Our target was a bacterial nitroreductase domain-containing protein.

Target sequence: MTITTLRRVTAAALALAAGLACAQQAVPLPPPQTDQGRPLMQALRERKSSREFAPGALPPQVLSNLLWAAYGVNRPASGGRTAPSARDRQAIDVYLTTAEGLYRYDAKTHTLQPLLGRDIRALTGTQDYVKTAPVNLVYVADFSRMESEMSETDKKIAASADAGFIGQNVYLYCASERLATVVRGSIDEAALAKAMGLKPQQRIVLSQSVGYPKP

Starting minibinder sequence: DDDDDDDPDSPVHRRARARALRLQRESYPPGPFNATYEEFYAAIYRNFTVAQLEERSARLEAEVAERAARR

Predicted structure:
Amino acid sequence: MTITTLRRVTAAALALAAGLACAQQAVPLPPPQTDQGRPLMQALRERKSSREFAPGALPPQVLSNLLWAAYGVNRPASGGRTAPSARDRQAIDVYLTTAEGLYRYDAKTHTLQPLLGRDIRALTGTQDYVKTAPVNLVYVADFSRMESEMSETDKKIAASADAGFIGQNVYLYCASERLATVVRGSIDEAALAKAMGLKPQQRIVLSQSVGYPKP
Amino acid sequence: DDDDDDDPDSPVHRRARARALRLQRESYPPGPFNATYEEFYAAIYRNFTVAQLEERSARLEAEVAERAARR
Repeated sequence: MTITTLRRVTAAALALAAGLACAQQAVPLPPPQTDQGRPLMQALRERKSSREFAPGALPPQVLSNLLWAAYGVNRPASGGRTAPSARDRQAIDVYLTTAEGLYRYDAKTHTLQPLLGRDIRALTGTQDYVKTAPVNLVYVADFSRMESEMSETDKKIAASADAGFIGQNVYLYCASERLATVVRGSIDEAALAKAMGLKPQQRIVLSQSVGYPKP
Repeated sequence: DDDDDDDPDSPVHRRARARALRLQRESYPPGPFNATYEEFYAAIYRNFTVAQLEERSARLEAEVAERAARR
């Protein structure tokens, strides 16, 4: 590569990288508070599905604790998560939708990766309450993280189990903190996938609403 | 463009972001708006365009007005 050719390639690459870096920055979450909450058996006793939510955003500390409980890194040396996954594939990405927009939870850095700056909560389920819940989580399986020899059916089964573990962690966290939550499978997946910009190998599995209980 | 309004360090963006932050504080449920809340929403709104900040502020104004009307 001549000096002139390298200069052209380098300038184009730097301009693109600089543009992307200036456009979107990861959103830090406060550190999770992992030393509190109610005893497990009490949370299990009180766990329920609730479909009525108070208006208004969750405090950022509550959002941080919620995301960590759902699928945070709790074993930093190995990258182990708060929910298990088949063969530790960690194939589920946890997306967050709020009045502010769409984010992907980055458990390694405990940050939100911004994807859209507009409210798409209404697309996260077919039920009326999804547009009033302050938080709707979307569990998306990335089939490219699963072995190529697995059948489509086996990938769906593994993804469903993995998303279920994450969703149950959210149910237990909400019971512990007196938050309302409900998981759902009734989603217009084509419409939501298009709005989220998902690739074909990314499959929506479940979504889950979280908020304070309606008074 | 050296004067890009959507640059988060531009004066127009700073004013629009400051307004959205004030409205976010007013729309929150009762309780202290602390440094953690301000840091979080400042990071959120730094990623917005001015048009997005104006739209978000309009929605927040409606929420604040709705809460006031319930009282």

All structures and binding effects here were predicted by a model, so experiments might show something different.

Let's talk about Phe48→Met on the binder. It was predicted to help binding. In the loop after helix 2, Phe48 had rested against the target's Glu100 and Gly117, and methionine kept only Glu100. Nearby, binder Gln52 took over Gly117 and binder Asn47 reached target Pro114, while binder Tyr45 left Glu100. Perhaps the slimmer, more flexible side chain let its neighbours settle. This variant became our reference, the best design so far and the base for further substitutions.

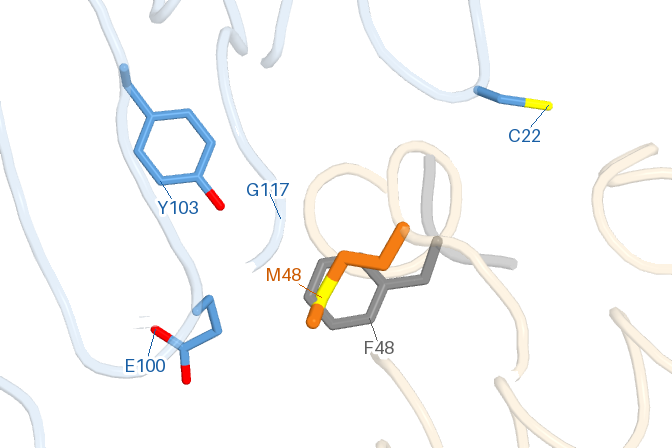
Phe48→Met near target Glu100, Tyr103 and Gly117, with the old side chain gray, the new one orange and target residues blue. Throughout, dashed lines are the polar contacts of just the one model drawn; the description keeps to bonds found in a majority of the models.

For the Tyr28→Val/Met48→Gln variant, the modelled interface bound worse than the reference. Tyr28, in a binder loop, had brushed target Ala57 and Pro59, whereas valine made no lasting contact. Gln48 traded methionine's packing against target Glu100 for a hydrogen bond to its backbone, and binder Arg56 came away from target Ala99. Lost packing may have outweighed the new bond, but neither substitution could be blamed alone, and both were dropped.

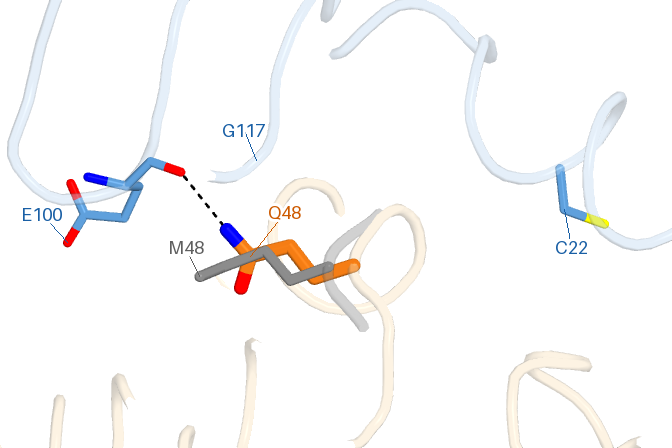
Met48→Gln beside target Cys22, Glu100 and Gly117.

As for Glu63→Phe, this binder was predicted to hold the target about as well as the reference. The glutamate, on helix 3, had no stable partner on the target, and the new ring only grazed target Pro55, apparently too lightly to matter. The reference stood.

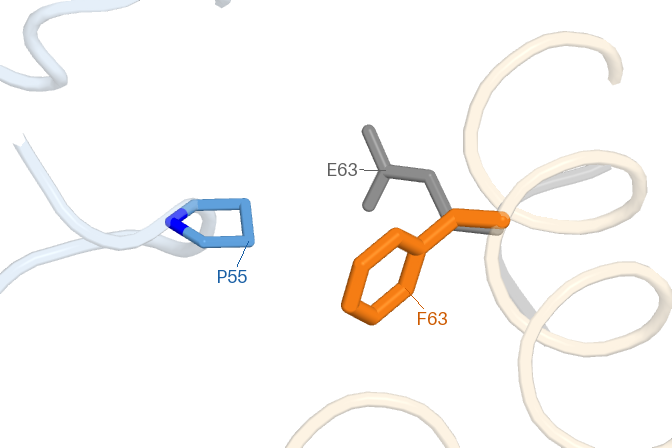
Glu63→Phe near target Pro55, with the old binder laid onto the new pose.

Let's turn to Asn47→Leu. It hurt predicted binding badly. On helix 2, Asn47 had hydrogen-bonded to the backbone of target Gln25 and nestled against Gln25 and Pro114. With leucine, the binder could not be placed reliably, so there were no new contacts to read. A wholly nonpolar side chain probably suited this stretch of polar backbone poorly. Asparagine stayed.

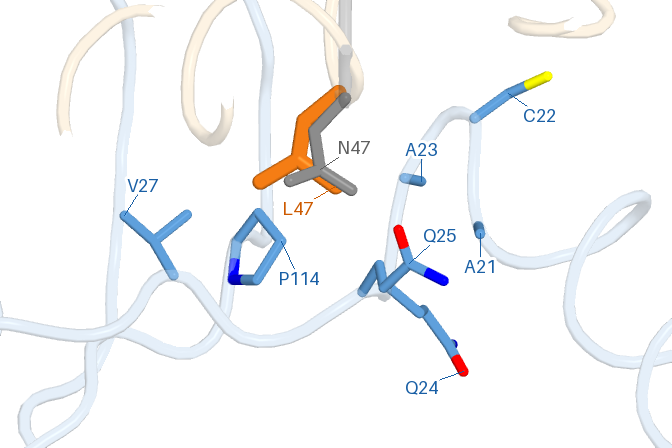
Asn47→Leu laid onto the earlier design's pose, near target Gln24, Gln25 and Pro114.

For the Ala43→Phe/Ile44→Val variant, computed binding was far worse. Both positions lay on helix 2, where Ala43 had just reached target Val27 and Pro28, and Ile44 had pressed against target Val27, Glu100 and Tyr103. The variant had no trustworthy bound arrangement. The large ring may have crowded the interface, the shorter valine may have left a gap, or both. The pair was discarded.

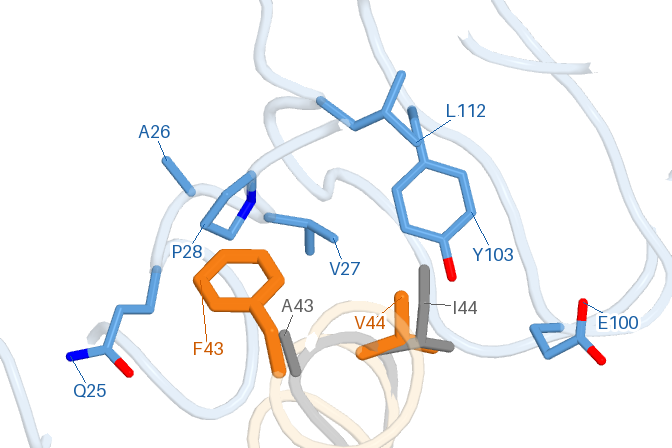
Ala43→Phe/Ile44→Val laid onto the earlier design's pose, with target Val27, Pro28, Glu100 and Tyr103.

With Asn47→Thr, the binder was expected to bind much like the reference. Threonine still sat against target Gln25 and Pro114 but lacked the hydrogen bond to the Gln25 backbone. That bond therefore looked dispensable, and the contrast with leucine suggested that being compact and polar mattered more. The reference kept its asparagine.

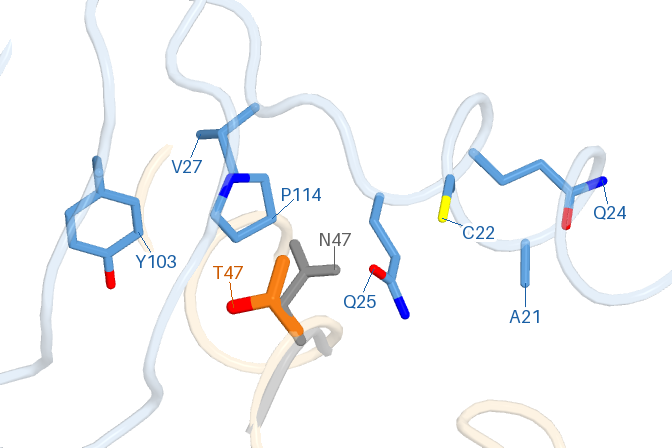
Asn47→Thr among target Gln24, Gln25, Val27 and Pro114.

Let's take Asp6→Thr. It made no real difference to predicted binding. In the binder's acidic N-terminal loop, either residue merely skimmed target Cys22, so removing the charge presumably disturbed little. The substitution was not retained.

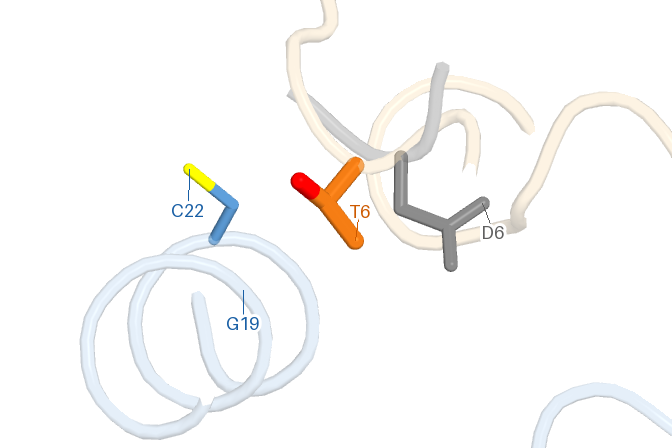
Asp6→Thr near target Gly19 and Cys22.

For the Asn47→Trp variant, the modelled interface bound far worse. Where asparagine had fitted against target Gln25 and Pro114 and bonded to the Gln25 backbone, tryptophan left the binder's placement uncertain. Taken with leucine and threonine, this pointed to a site that accepted small polar residues and resisted bulkier hydrophobic ones. The reference was unchanged.

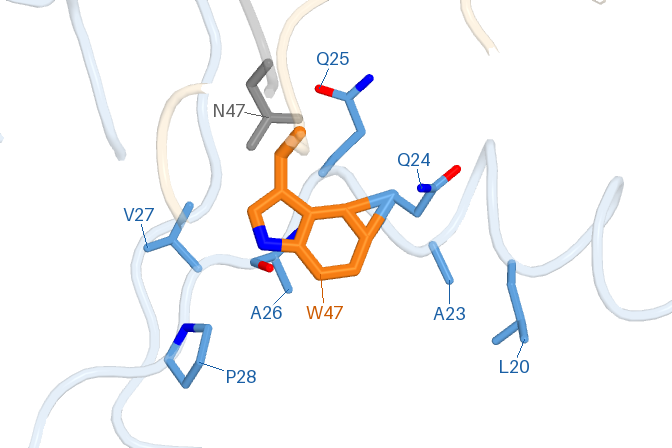
Asn47→Trp with target Gln24, Gln25, Val27 and Pro28.

As for Arg14→Gln/Pro32→Thr, this binder was predicted to grip the target more tightly. Neither position 14, on helix 1, nor position 32, in a loop, touched the target consistently before or after. Yet binder Tyr28 gained a hydrogen bond to the backbone of target Leu58, and binder Tyr37 settled against target Pro59, restoring contacts seen in the starting design. Replacing a rigid proline might have let the loop adjust, but the two substitutions were never separated. Both were carried forward in the new reference.

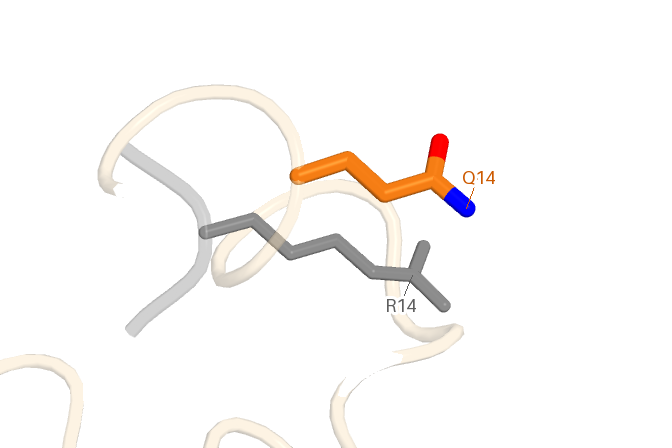
Arg14→Gln, with no target residue close enough to be drawn.

Let's talk about Arg56→Lys. It hurt computed binding severely. From helix 3, Arg56 had lain against target Ala99 and Glu100 and formed a salt bridge with Glu100. Lysine kept the bridge but lost the packing, and the binder shifted. Its Tyr28 lost the bond to target Leu58, its Tyr37 left Pro59, and its Phe40 left Leu112. New contacts from binder Tyr41 to target Pro60 and binder Met48 to target Glu100 did not compensate. Charge alone seemed insufficient, perhaps because arginine's longer reach and flat guanidinium group also positioned the binder. Arginine stayed.

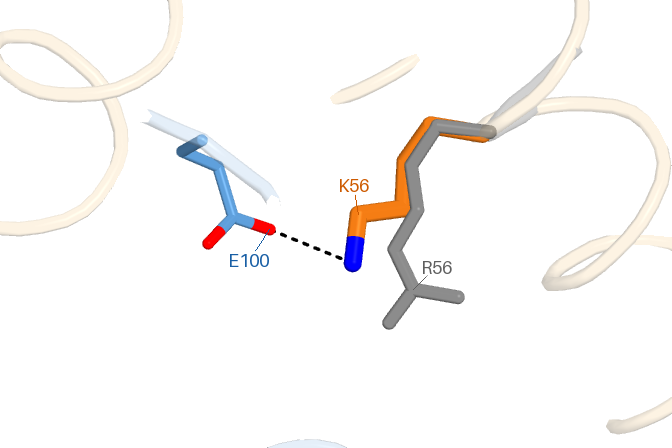
Arg56→Lys beside target Glu100, with the old binder laid onto the new pose.

For the Tyr28→Asp variant, the interface was predicted to bind worse. Aspartate lost the hydrogen bond to the target's Leu58 backbone and only brushed Gly56 and Ala57. Binder Tyr37, Phe40 and Arg56 also lost packing against target Pro59, Leu29 and Glu100, respectively. A short, charged residue was probably a poor match for this uncharged target loop, and tyrosine remained.

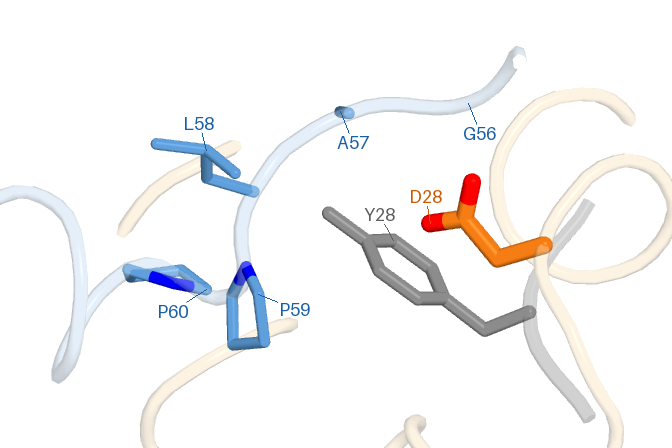
Tyr28→Asp alongside target Gly56, Ala57, Leu58 and Pro59.

With Met48→Leu, the binder was modelled as holding the target far more loosely. In the current reference, Met48 lay against target Gly117, whereas leucine leaned on Glu100. Binder Tyr41 gained target Pro60, but binder Tyr28 lost its bond to Leu58, and binder Asn47 its packing against Gln25. Leucine is branched and phenylalanine has a rigid ring, so methionine's advantage over both may have come from its flexible, unbranched shape. It was kept.

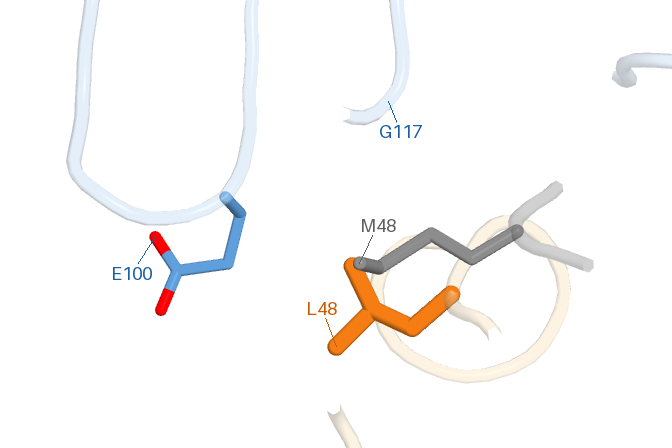
Met48→Leu near target Glu100 and Gly117.

Let's consider Arg46→Lys/Arg56→Val. The pair greatly hurt predicted binding and gave no dependable complex to inspect. Arg46, on helix 2, had only grazed target Gln25, while Arg56 had supplied packing against target Ala99 and Glu100 and a salt bridge that valine cannot form. Given the earlier lysine result, position 56 was the likelier cause, although this variant did not isolate it. Both arginines stayed.

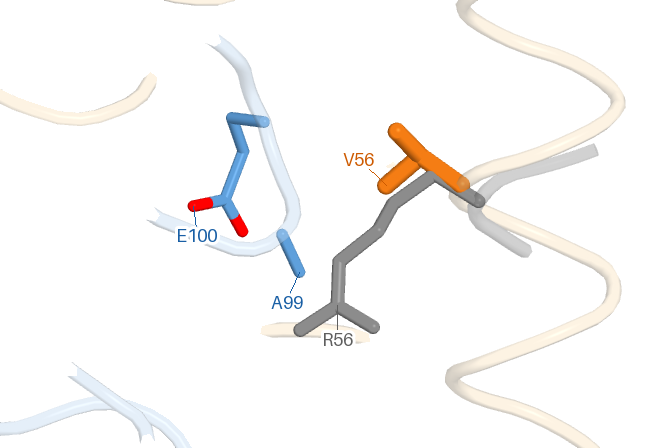
Arg56→Val beside target Ala99 and Glu100.

For the Glu63→Phe variant, now made on the reference carrying Gln14 and Thr32, the computed interface bound better. Where glutamate had made no lasting contact, the ring lay against target Pro55 and Gly56. Binder Tyr28 also gained packing against target Ala57 and Leu58, although a salt bridge between binder Arg59 and target Asp119 disappeared. Aromatic rings often stack well on proline and on the exposed backbone of glycine. The same substitution had been neutral earlier, so the intervening pair may have brought this patch within reach. This became the reference.

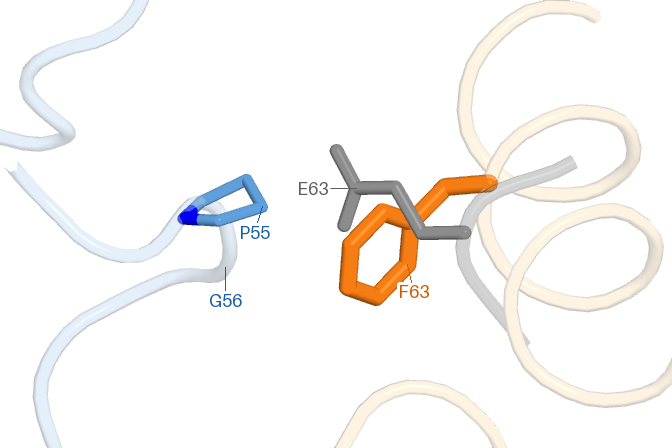
Glu63→Phe with target Pro55 and Gly56.

As for Ala62→Glu, predicted binding was about that of the reference. Although next to Phe63 on helix 3, neither residue engaged the target, so the added charge probably faced solvent. It was not carried forward.

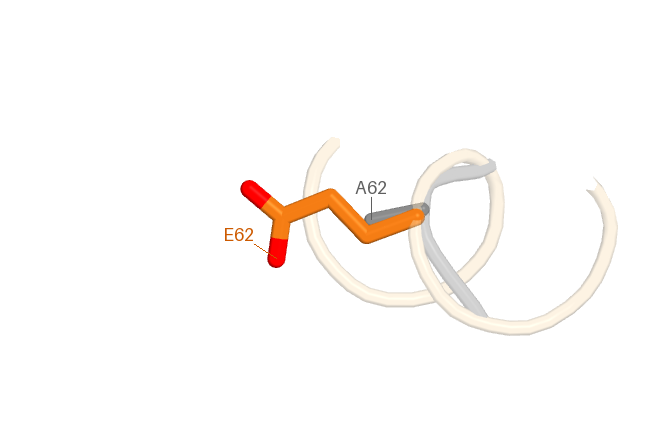
Ala62→Glu, with no target residue near enough to be drawn.

Let's look at Asp3→Gln. It left modelled binding essentially unchanged. This position in the N-terminal loop had no persistent target contact, whether charged or neutral, and the reference stood.

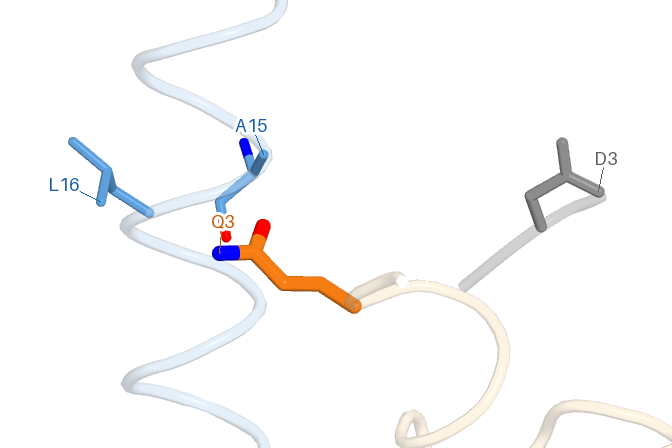
Asp3→Gln with target Ala15 and Leu16, the old binder laid onto the new pose.

For the Asp1→Ala variant, the interface was predicted to bind much as before. At the very tip of the binder, neither aspartate nor alanine held on to the target, and the substitution was set aside.

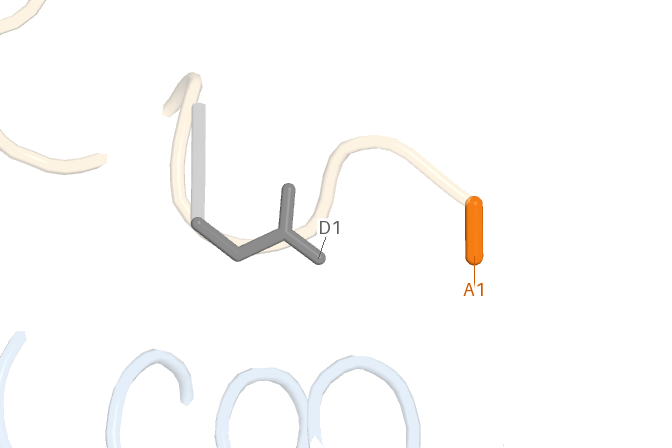
Asp1→Ala, with the old binder laid onto the new pose and no target residue close enough to be drawn.

The best design overall therefore carried Arg14→Gln/Pro32→Thr/Phe48→Met/Glu63→Phe. It was predicted to bind far better than the starting design, with a confidently modelled interface.

Final sequence: DDDDDDDPDSPVHQRARARALRLQRESYPPGTFNATYEEFYAAIYRNMTVAQLEERSARLEAFVAERAARR

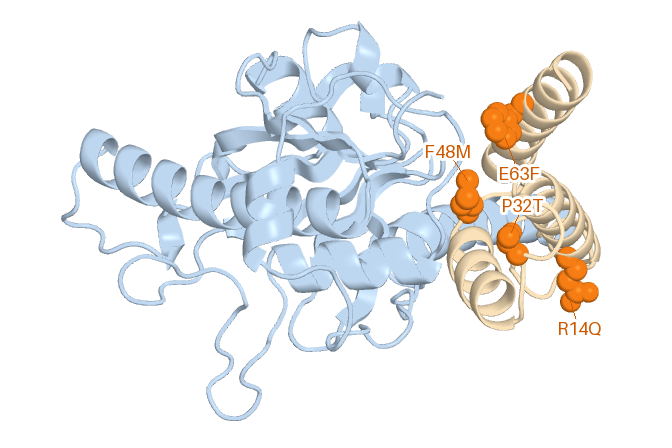
The whole final complex, with the target pale blue, the binder pale orange and the side chains that differ from the start as orange spheres.

So what did this target want? The predictions favored a largely hydrophobic face on the binder's helix 2. There, Phe40 sat among target Val27, Leu29, Pro60, Leu63 and Leu112, and Ile44 met target Val27, Glu100 and Tyr103. Around them, binder Thr36 touched target Pro30, Tyr37 covered Pro59 and Pro60, Ala43 met Val27, and Tyr45 met Glu100. Of these binder positions, only 43 and 44 were varied, and only together, so the case for the others rested on contacts alone.

Beyond that core, the predictions favored a binder with tyrosine at 28, bonded to the target's Leu58 backbone, and a small polar residue at 47, beside target Gln25 and Pro114. They preferred flexible methionine at 48, and arginine at 56 for both charge and packing at target Glu100. Phenylalanine at 63 helped, against target Pro55 and Gly56, once binder Gln14 and Thr32 were in place.

The choices to avoid, by these predictions, were bulky hydrophobic residues at binder position 47, aspartate at 28, and phenylalanine at 43 combined with valine at 44. Changing charge at the binder's N terminus or at position 62 achieved little, whereas two seemingly conservative choices within the interface, leucine at 48 and lysine at 56, were among the costliest.